The binder covered a largely helical face of a SEL1-like repeat protein from Butyricicoccus, where tyrosines and aliphatic side chains lay among charged, mostly acidic residues. The binder was a 114-residue nanobody.

Target sequence: MKHINPGEQFRIPMDAVEDDVEKSGNKRLKTIWEKIQQEQDVDAMEYMSLAYIYGNSGLPASLEKGIGFLHLAAQGGCTTAQHYMADCYAYGIGVPQNIGLACRYYRLSTQDSDDELRETARRQLERLQTY

Starting nanobody: DVQLQESGGGLVQAGGSLRLSCAASGSLLDFYRVGWWRQAPGKEREFVARIIVIRGEELADSVKGRFTISIDSAENTLALQMNRLKPEDTAVYYCFASRKRSYWGQGTQVTVSS

Backbone model:
Amino acid sequence: MKHINPGEQFRIPMDAVEDDVEKSGNKRLKTIWEKIQQEQDVDAMEYMSLAYIYGNSGLPASLEKGIGFLHLAAQGGCTTAQHYMADCYAYGIGVPQNIGLACRYYRLSTQDSDDELRETARRQLERLQTY
Amino acid sequence: DVQLQESGGGLVQAGGSLRLSCAASGSLLDFYRVGWWRQAPGKEREFVARIIVIRGEELADSVKGRFTISIDSAENTLALQMNRLKPEDTAVYYCFASRKRSYWGQGTQVTVSS
Repeated sequence: MKHINPGEQFRIPMDAVEDDVEKSGNKRLKTIWEKIQQEQDVDAMEYMSLAYIYGNSGLPASLEKGIGFLHLAAQGGCTTAQHYMADCYAYGIGVPQNIGLACRYYRLSTQDSDDELRETARRQLERLQTY
Repeated sequence: DVQLQESGGGLVQAGGSLRLSCAASGSLLDFYRVGWWRQAPGKEREFVARIIVIRGEELADSVKGRFTISIDSAENTLALQMNRLKPEDTAVYYCFASRKRSYWGQGTQVTVSS
């Protein structure tokens, strides 16, 4: 892969997100959104991804927007997001299936200190490497 | 932080069923993964079942076809339905909820007699 262009596949509709955040009336969500815009805070990106996936905090549910923020957080080094981005690639969830990228992201996510996340990643690597 | 409390453990004869429940102090929908691990005496803790928000359910091979995991969002509880129990299922069962880190309950004992 020469260059993954996140803007082409993972473009986040910034105006739509701004509108969603304003309509939510949620002060915490507005702070999270400001951290993303001002600081490129990967933890804030991860928060936004889950909020969109579930439709929490007054956001309308959107798997597409949720995966977009998940990808941004994963590129920024969030190991939790790297794990779930690996799931997306392994199963073709919101992106075309790509076992190579799935394995790369699972390996990155094993650097996390959380035993449950590391065990999950290792199980997936064993499965996918025999695939 | 979230606090998790398991219930529903007990003594059951082989072939029987139990339903474990896990109550959470915060919304289970705030987590990427929720599930169950177990630990038998003298053994390492092992994965049993989990629900992964973007991928669905995953069960350990040793319990596939016998155990079912579910979330009741209205009651904010996680359940593990355990059928056709075997003596080797005897363990303390721990529920977990995971996002950036995992939070664990204190465990409930399940004992399956021959």

Residues are numbered sequentially along each chain, not by an antibody scheme. Every structure, and every gain, loss or tie, was a computational estimate rather than a measurement. Each round made one substitution in the incumbent, the best design up to that point.

## Round 1: I54L

With I54L in CDR2, predicted binding was about the same as for the starting design, which stayed the incumbent. The binder's Ile54 had rested against target Ile53, Tyr84 and Asp87. Leucine kept Ile53 and traded the other two for Ile93, while binder Val53 picked up Tyr84. An aliphatic side chain of equal size apparently served equally well.

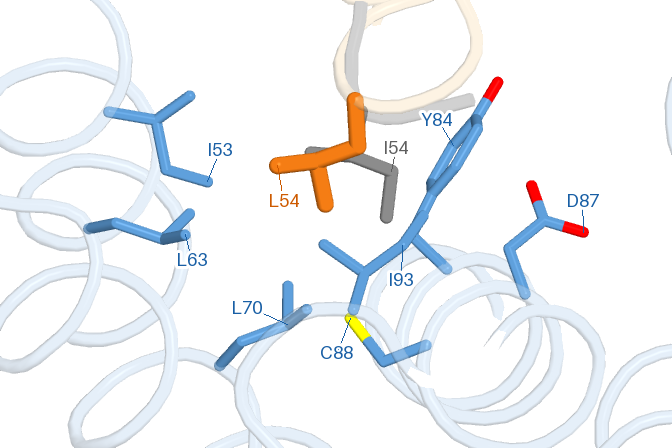
I54L near target Ile53, Tyr84, Asp87 and Ile93, with the old side chain gray, the new one orange and target residues blue. Only one of the repeated predictions is pictured each time, with dashes for its possible hydrogen bonds; the discussion ignores those that don't recur across predictions.

## Round 2: Y32D

Once Y32D was in CDR1, predicted affinity was far higher, and the variant became the incumbent. Tyrosine had hydrogen-bonded to target Glu46 and Ser49 and lain against Glu46, Leu50, Thr80 and Tyr84. Aspartate touched and hydrogen-bonded to Tyr84, but sat near the like charge of Glu46.

Elsewhere, binder Lys100 gained a salt bridge to target Glu46 and binder Leu59 a backbone hydrogen bond to Arg123, while CDR1 lost contacts with target Tyr54 and Asn56. These exchanges did not readily explain so large a gain; the ring may have been too bulky.

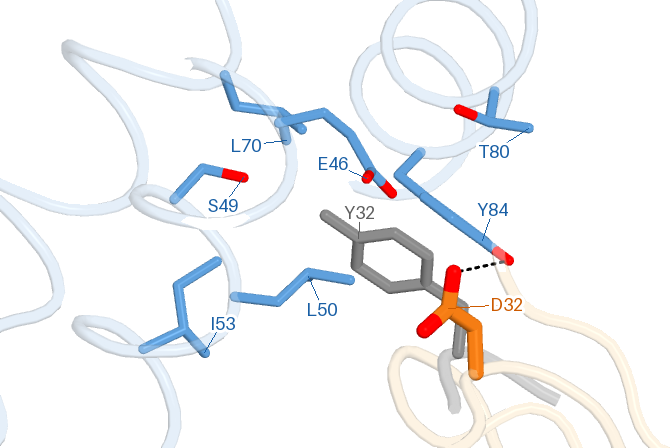
Y32D near target Glu46, Ser49, Leu50, Thr80 and Tyr84.

## Round 3: F96E

F96E, in CDR3, was predicted to reduce affinity and was dropped. Phenylalanine had leaned on target Glu116, whereas glutamate found no lasting partner. The binder shifted, gaining CDR1 contacts with target Arg28, Tyr54 and Asn56, but its Arg33 lost bonds to Tyr84 and Glu116. Lost packing and repulsion between carboxylates were plausible causes.

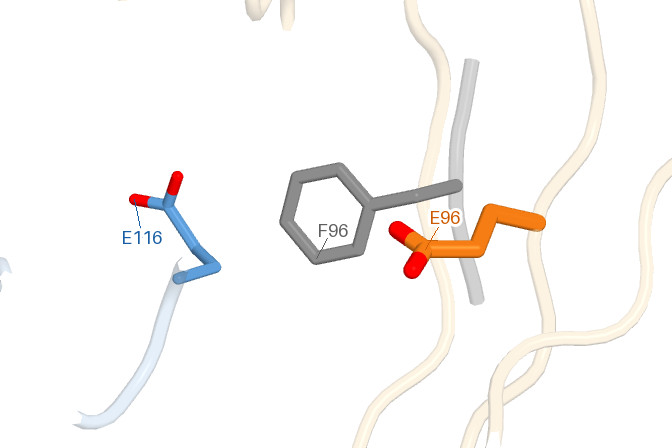
F96E beside target Glu116.

## Round 4: I52T

I52T, in CDR2, left predicted affinity about as it was and was not kept. Isoleucine had only grazed target Tyr84, Asp87 and Thr120, and the smaller, polar threonine grazed Tyr84 alone. Among other rearrangements, binder Asp61 gained a salt bridge to target Arg127 while binder Arg55 lost one to Asp87, perhaps an even trade.

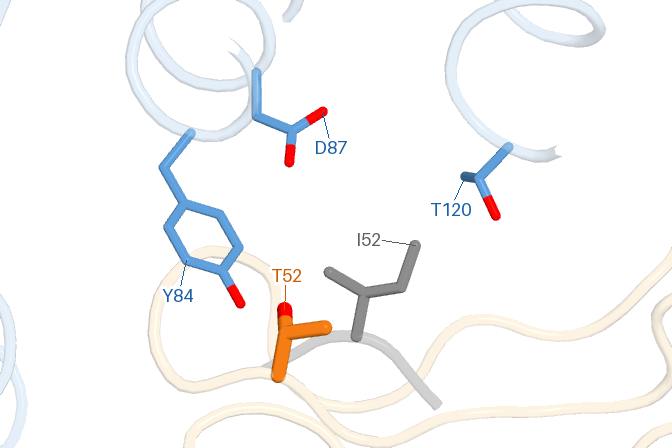
I52T near target Tyr84, Asp87 and Thr120.

## Round 5: R33E

When R33E was tried in CDR1, modelled binding dropped sharply, and the incumbent stood. Arginine had formed salt bridges with target Asp114 and Glu116, hydrogen-bonded to Tyr84 and lain against Leu117. The variant could not be placed reliably on the target, probably because glutamate turned attraction to this acidic patch into repulsion.

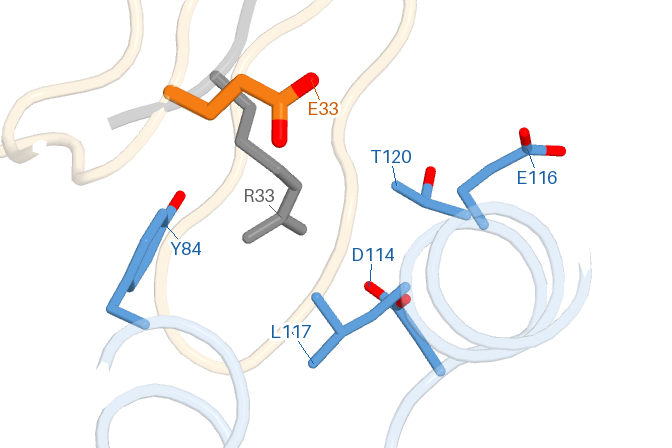
R33E near target Tyr84, Asp114, Glu116 and Leu117.

## Round 6: D32R

The binder bearing D32R was predicted to engage the target far less tightly than the incumbent and was discarded. Aspartate had hydrogen-bonded to target Tyr84; with arginine, no dependable complex emerged. A positive charge might have seemed to suit nearby target Glu46, but this result and the one for tyrosine suggested that space mattered more.

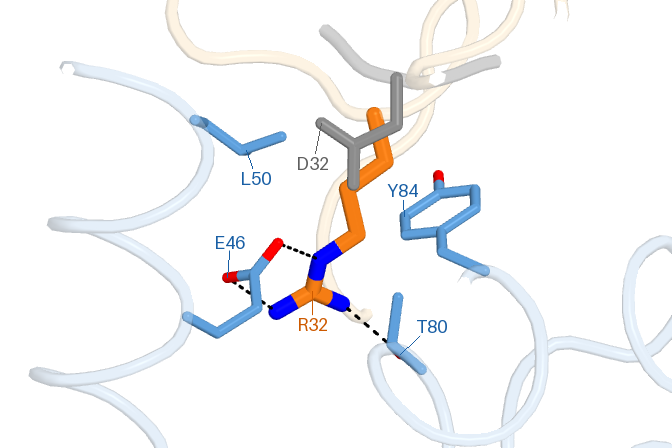
D32R near target Glu46, Leu50, Thr80 and Tyr84.

## Round 7: R55Y

With R55Y in CDR2, predicted binding was far weaker, so arginine stayed. It had reached target Asp87, Tyr91 and Gln124, forming a salt bridge with Asp87. Tyrosine kept only Tyr91, and binder Glu58 and Leu59 both let go of target Arg123. A rigid, neutral ring seemed a poor replacement for a long, flexible cation.

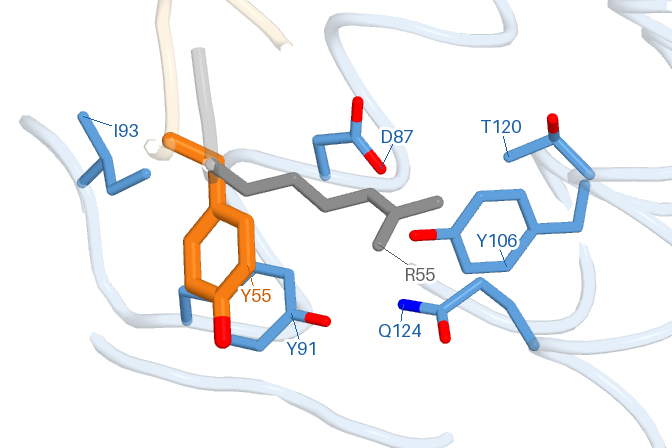
R55Y near target Asp87, Tyr91 and Gln124.

## Round 8: L28I

Once L28I was in CDR1, computed affinity was essentially unchanged, and leucine was retained. Neither side chain made lasting contact with the target, so the swap of isomers presumably had little to act on.

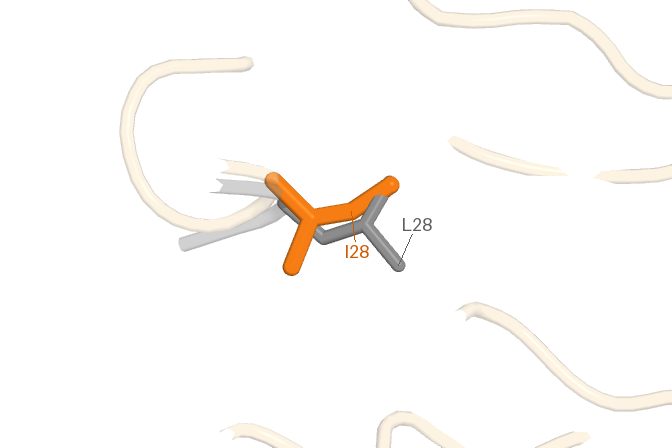
L28I, with no target residue close enough to be drawn.

## Round 9: E58R

E58R, in CDR2, was predicted to reduce affinity greatly and was rejected. Glutamate had formed a salt bridge with target Arg123, and the variant yielded no trustworthy placement. Setting two arginines face to face was the likely reason.

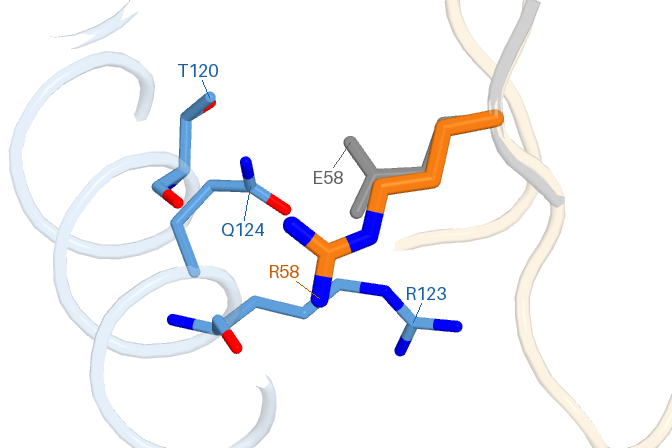
E58R near target Thr120, Arg123 and Gln124, with the variant laid onto the earlier design's pose.

## Round 10: I54V

I54V weakened predicted affinity and was not carried forward. Valine preserved the backbone hydrogen bond to target Tyr54 and the packing against Tyr84, but lost isoleucine's contact with Asp87. One carbon shorter, it probably underfilled the site.

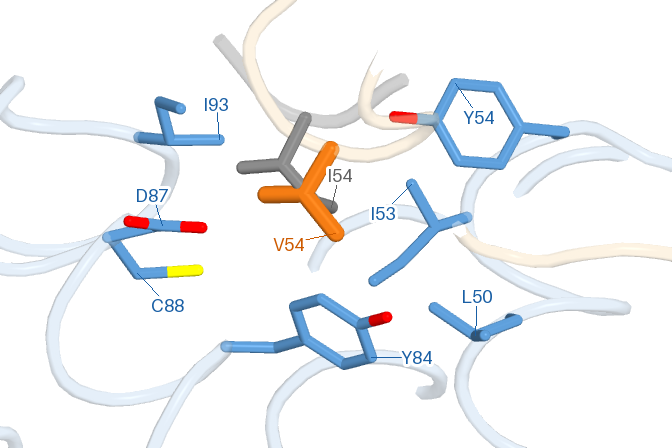
I54V near target Tyr54, Tyr84 and Asp87.

## Round 11: I54F

When I54F was tried, modelled binding fell steeply, and isoleucine remained. Its contacts with target Tyr54, Tyr84 and Asp87 gave way to an uncertain complex. With leucine tolerated earlier and valine weaker, the site appeared to select for size, and the aromatic ring was probably too large.

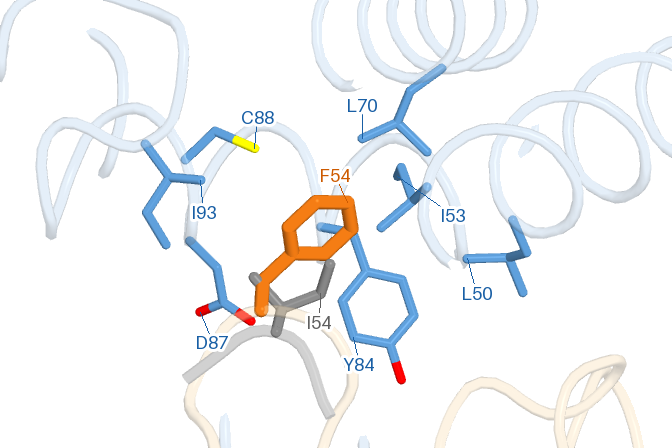
I54F near target Ile53, Leu70, Tyr84, Asp87 and Ile93.

## Round 12: R55H

The binder bearing R55H was predicted to engage the target much less tightly and was set aside. The binder moved, and histidine lay against target Tyr54 instead of arginine's partners Asp87, Tyr91 and Gln124. Binder Asp32 also lost its hydrogen bond to Tyr84. Like tyrosine, the largely neutral histidine seemed unable to supply arginine's reach and charge.

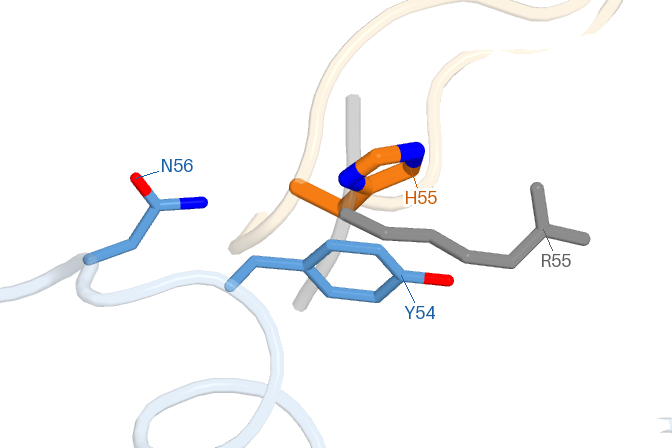
R55H near target Tyr54 and Asn56, with the old binder laid onto the new pose.

## Round 13: F96I

With F96I in place, predicted binding was weaker, and the incumbent was unchanged. Isoleucine only brushed target Glu116, where phenylalanine had packed. Binder Trp104 lost its contact with that glutamate too, although binder Arg33 gained one. Since both an acidic and an aliphatic replacement fared worse, the broad ring itself probably mattered.

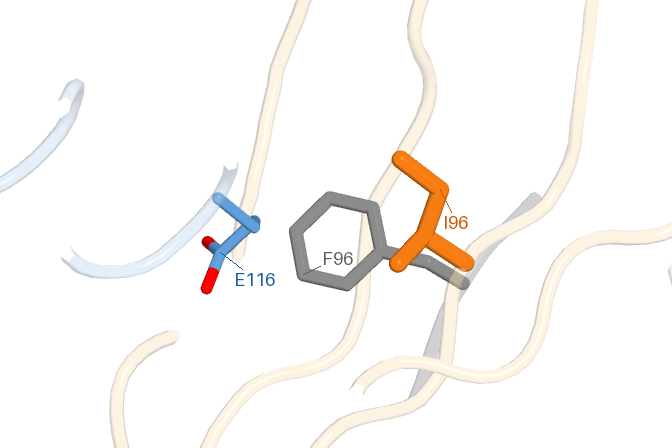
F96I beside target Glu116.

## Round 14: S102R

Once S102R was in CDR3, predicted affinity was higher, making this the new incumbent. Serine had hydrogen-bonded to target Asp114; arginine formed salt bridges with both Asp114 and Asp115. The binder shifted, bringing its Leu29 onto target Tyr54 and Asn56 and its Asp30 to Arg28, at the cost of framework packing by its Trp37 and Phe47. Those CDR1 contacts had also appeared with F96E, so pairing with the two aspartates was the likelier source of the gain.

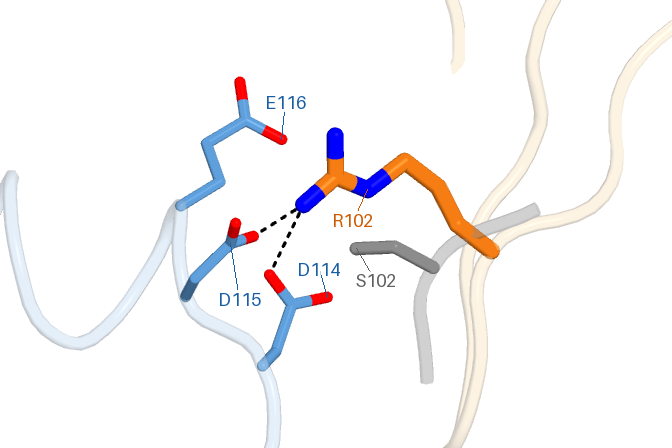
S102R beside target Asp114, Asp115 and Glu116.

## Round 15: R33N

R33N was predicted to reduce affinity severely and was dropped. Asparagine held none of arginine's contacts with target Tyr84, Asp114, Glu116 and Leu117, and binder Asp30 lost its hold on target Tyr47 and Asn56. A new salt bridge from binder Arg102 to Glu116 did not compensate. That a neutral residue also fared badly suggested arginine made a contribution of its own, beyond avoiding repulsion.

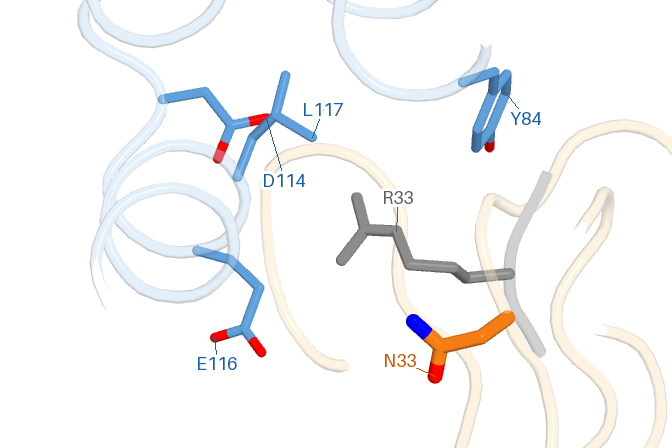
R33N near target Tyr84, Asp114, Glu116 and Leu117.

## Round 16: I52T

I52T, now made alongside S102R, improved predicted affinity and entered the incumbent. Threonine lay against target Tyr84 as isoleucine had. Binder Arg33 and Arg50 gained packing on target Glu116, while binder Arg55 lost its salt bridge to Asp87. The contacts at position 52 did not explain the gain. Because the same substitution had been neutral in round 4, its value probably depended on the shifted pose.

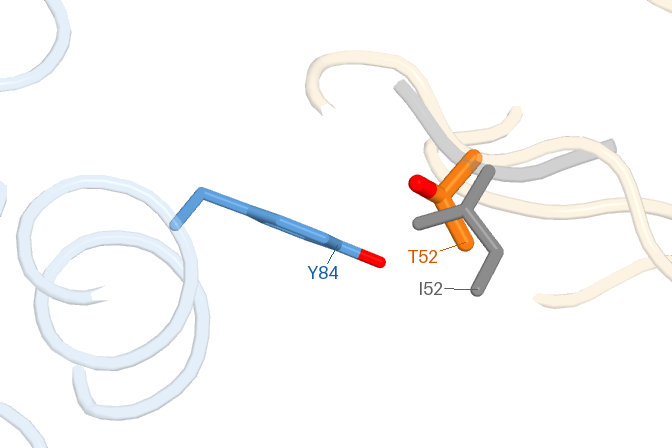
I52T beside target Tyr84.

## Round 17: L29P

When L29P was tried in CDR1, modelled binding dropped, and leucine stayed. Proline still touched target Tyr54, but exchanged packing on Asn56 for a backbone hydrogen bond. Binder Asp30 lost its hydrogen bond to target Tyr47, and binder Arg99 left its salt bridge with Glu46 and came near the like charge of Arg28. Proline's constrained backbone may have disturbed the surrounding loops.

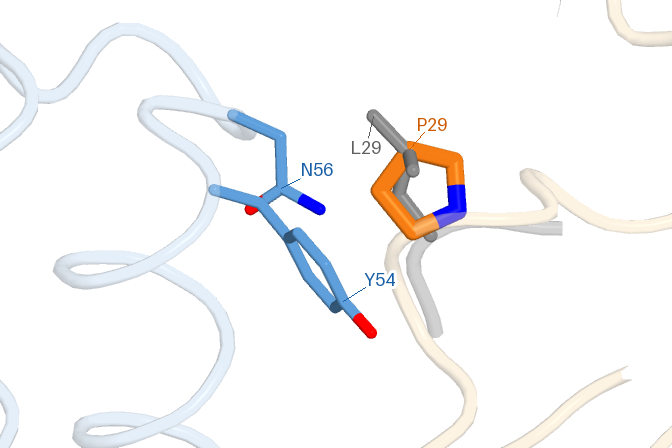
L29P near target Tyr54 and Asn56.

## Round 18: D32G

The binder bearing D32G was predicted to engage the target less tightly than the incumbent and was not kept. Aspartate had packed against target Leu50 and Tyr84 and hydrogen-bonded to the latter; glycine merely skimmed Leu50, Tyr54 and Tyr84. Binder Thr52 also lost Tyr84, although binder Arg55 regained its salt bridge to Asp87. Smallness alone seemed insufficient, even with the charge near target Glu46 removed.

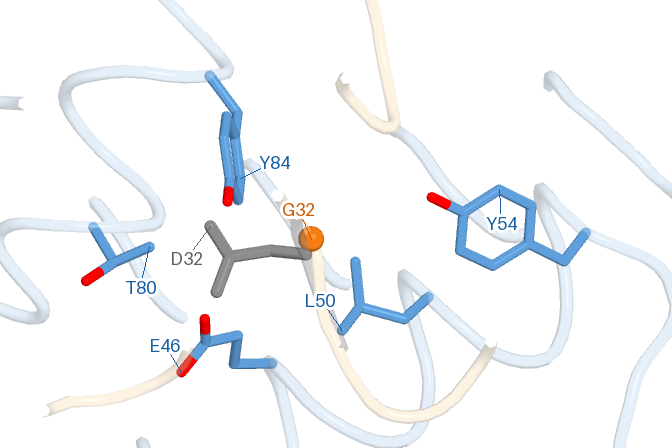
D32G near target Glu46, Leu50, Tyr54 and Tyr84.

## The final design and its target

The best design overall carried Y32D, S102R and I52T. It was predicted to bind far better than the starting nanobody, with a confidently modelled interface.

Final nanobody: DVQLQESGGGLVQAGGSLRLSCAASGSLLDFDRVGWWRQAPGKEREFVARITVIRGEELADSVKGRFTISIDSAENTLALQMNRLKPEDTAVYYCFASRKRRYWGQGTQVTVSS

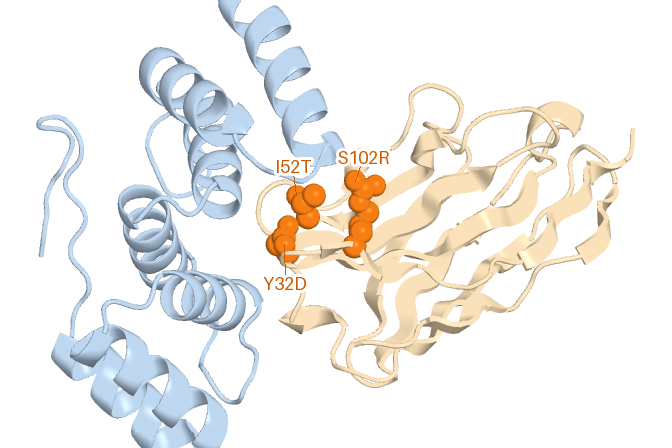
The whole final complex, with the target pale blue, the binder pale orange and the side chains that differ from the start as orange spheres.

The predictions favored positive charge facing the target's Asp114, Asp115 and Glu116. Binder Arg33 and Arg102 supplied it, along with Arg50, which was never varied. Binder Arg99 and Lys100, also untested, paired with target Glu46 and Asp43.

Around target Tyr84, the predictions favored a close fit: a short hydrogen-bonding aspartate at binder position 32, a mid-sized aliphatic residue at 54 and, once Arg102 was present, threonine at 52. They also favored the binder's long Arg55 beside target Asp87 and Tyr91, its Leu29 against Tyr54 and Asn56, and its Phe96 and Glu58, although those last two made no steady target contact in the final model.

The predictions disfavored bulk or glycine at binder position 32, valine or phenylalanine at 54, tyrosine or histidine at 55, proline at 29, loss of the ring at 96, a positive charge at 58 and loss of the positive charge at 33.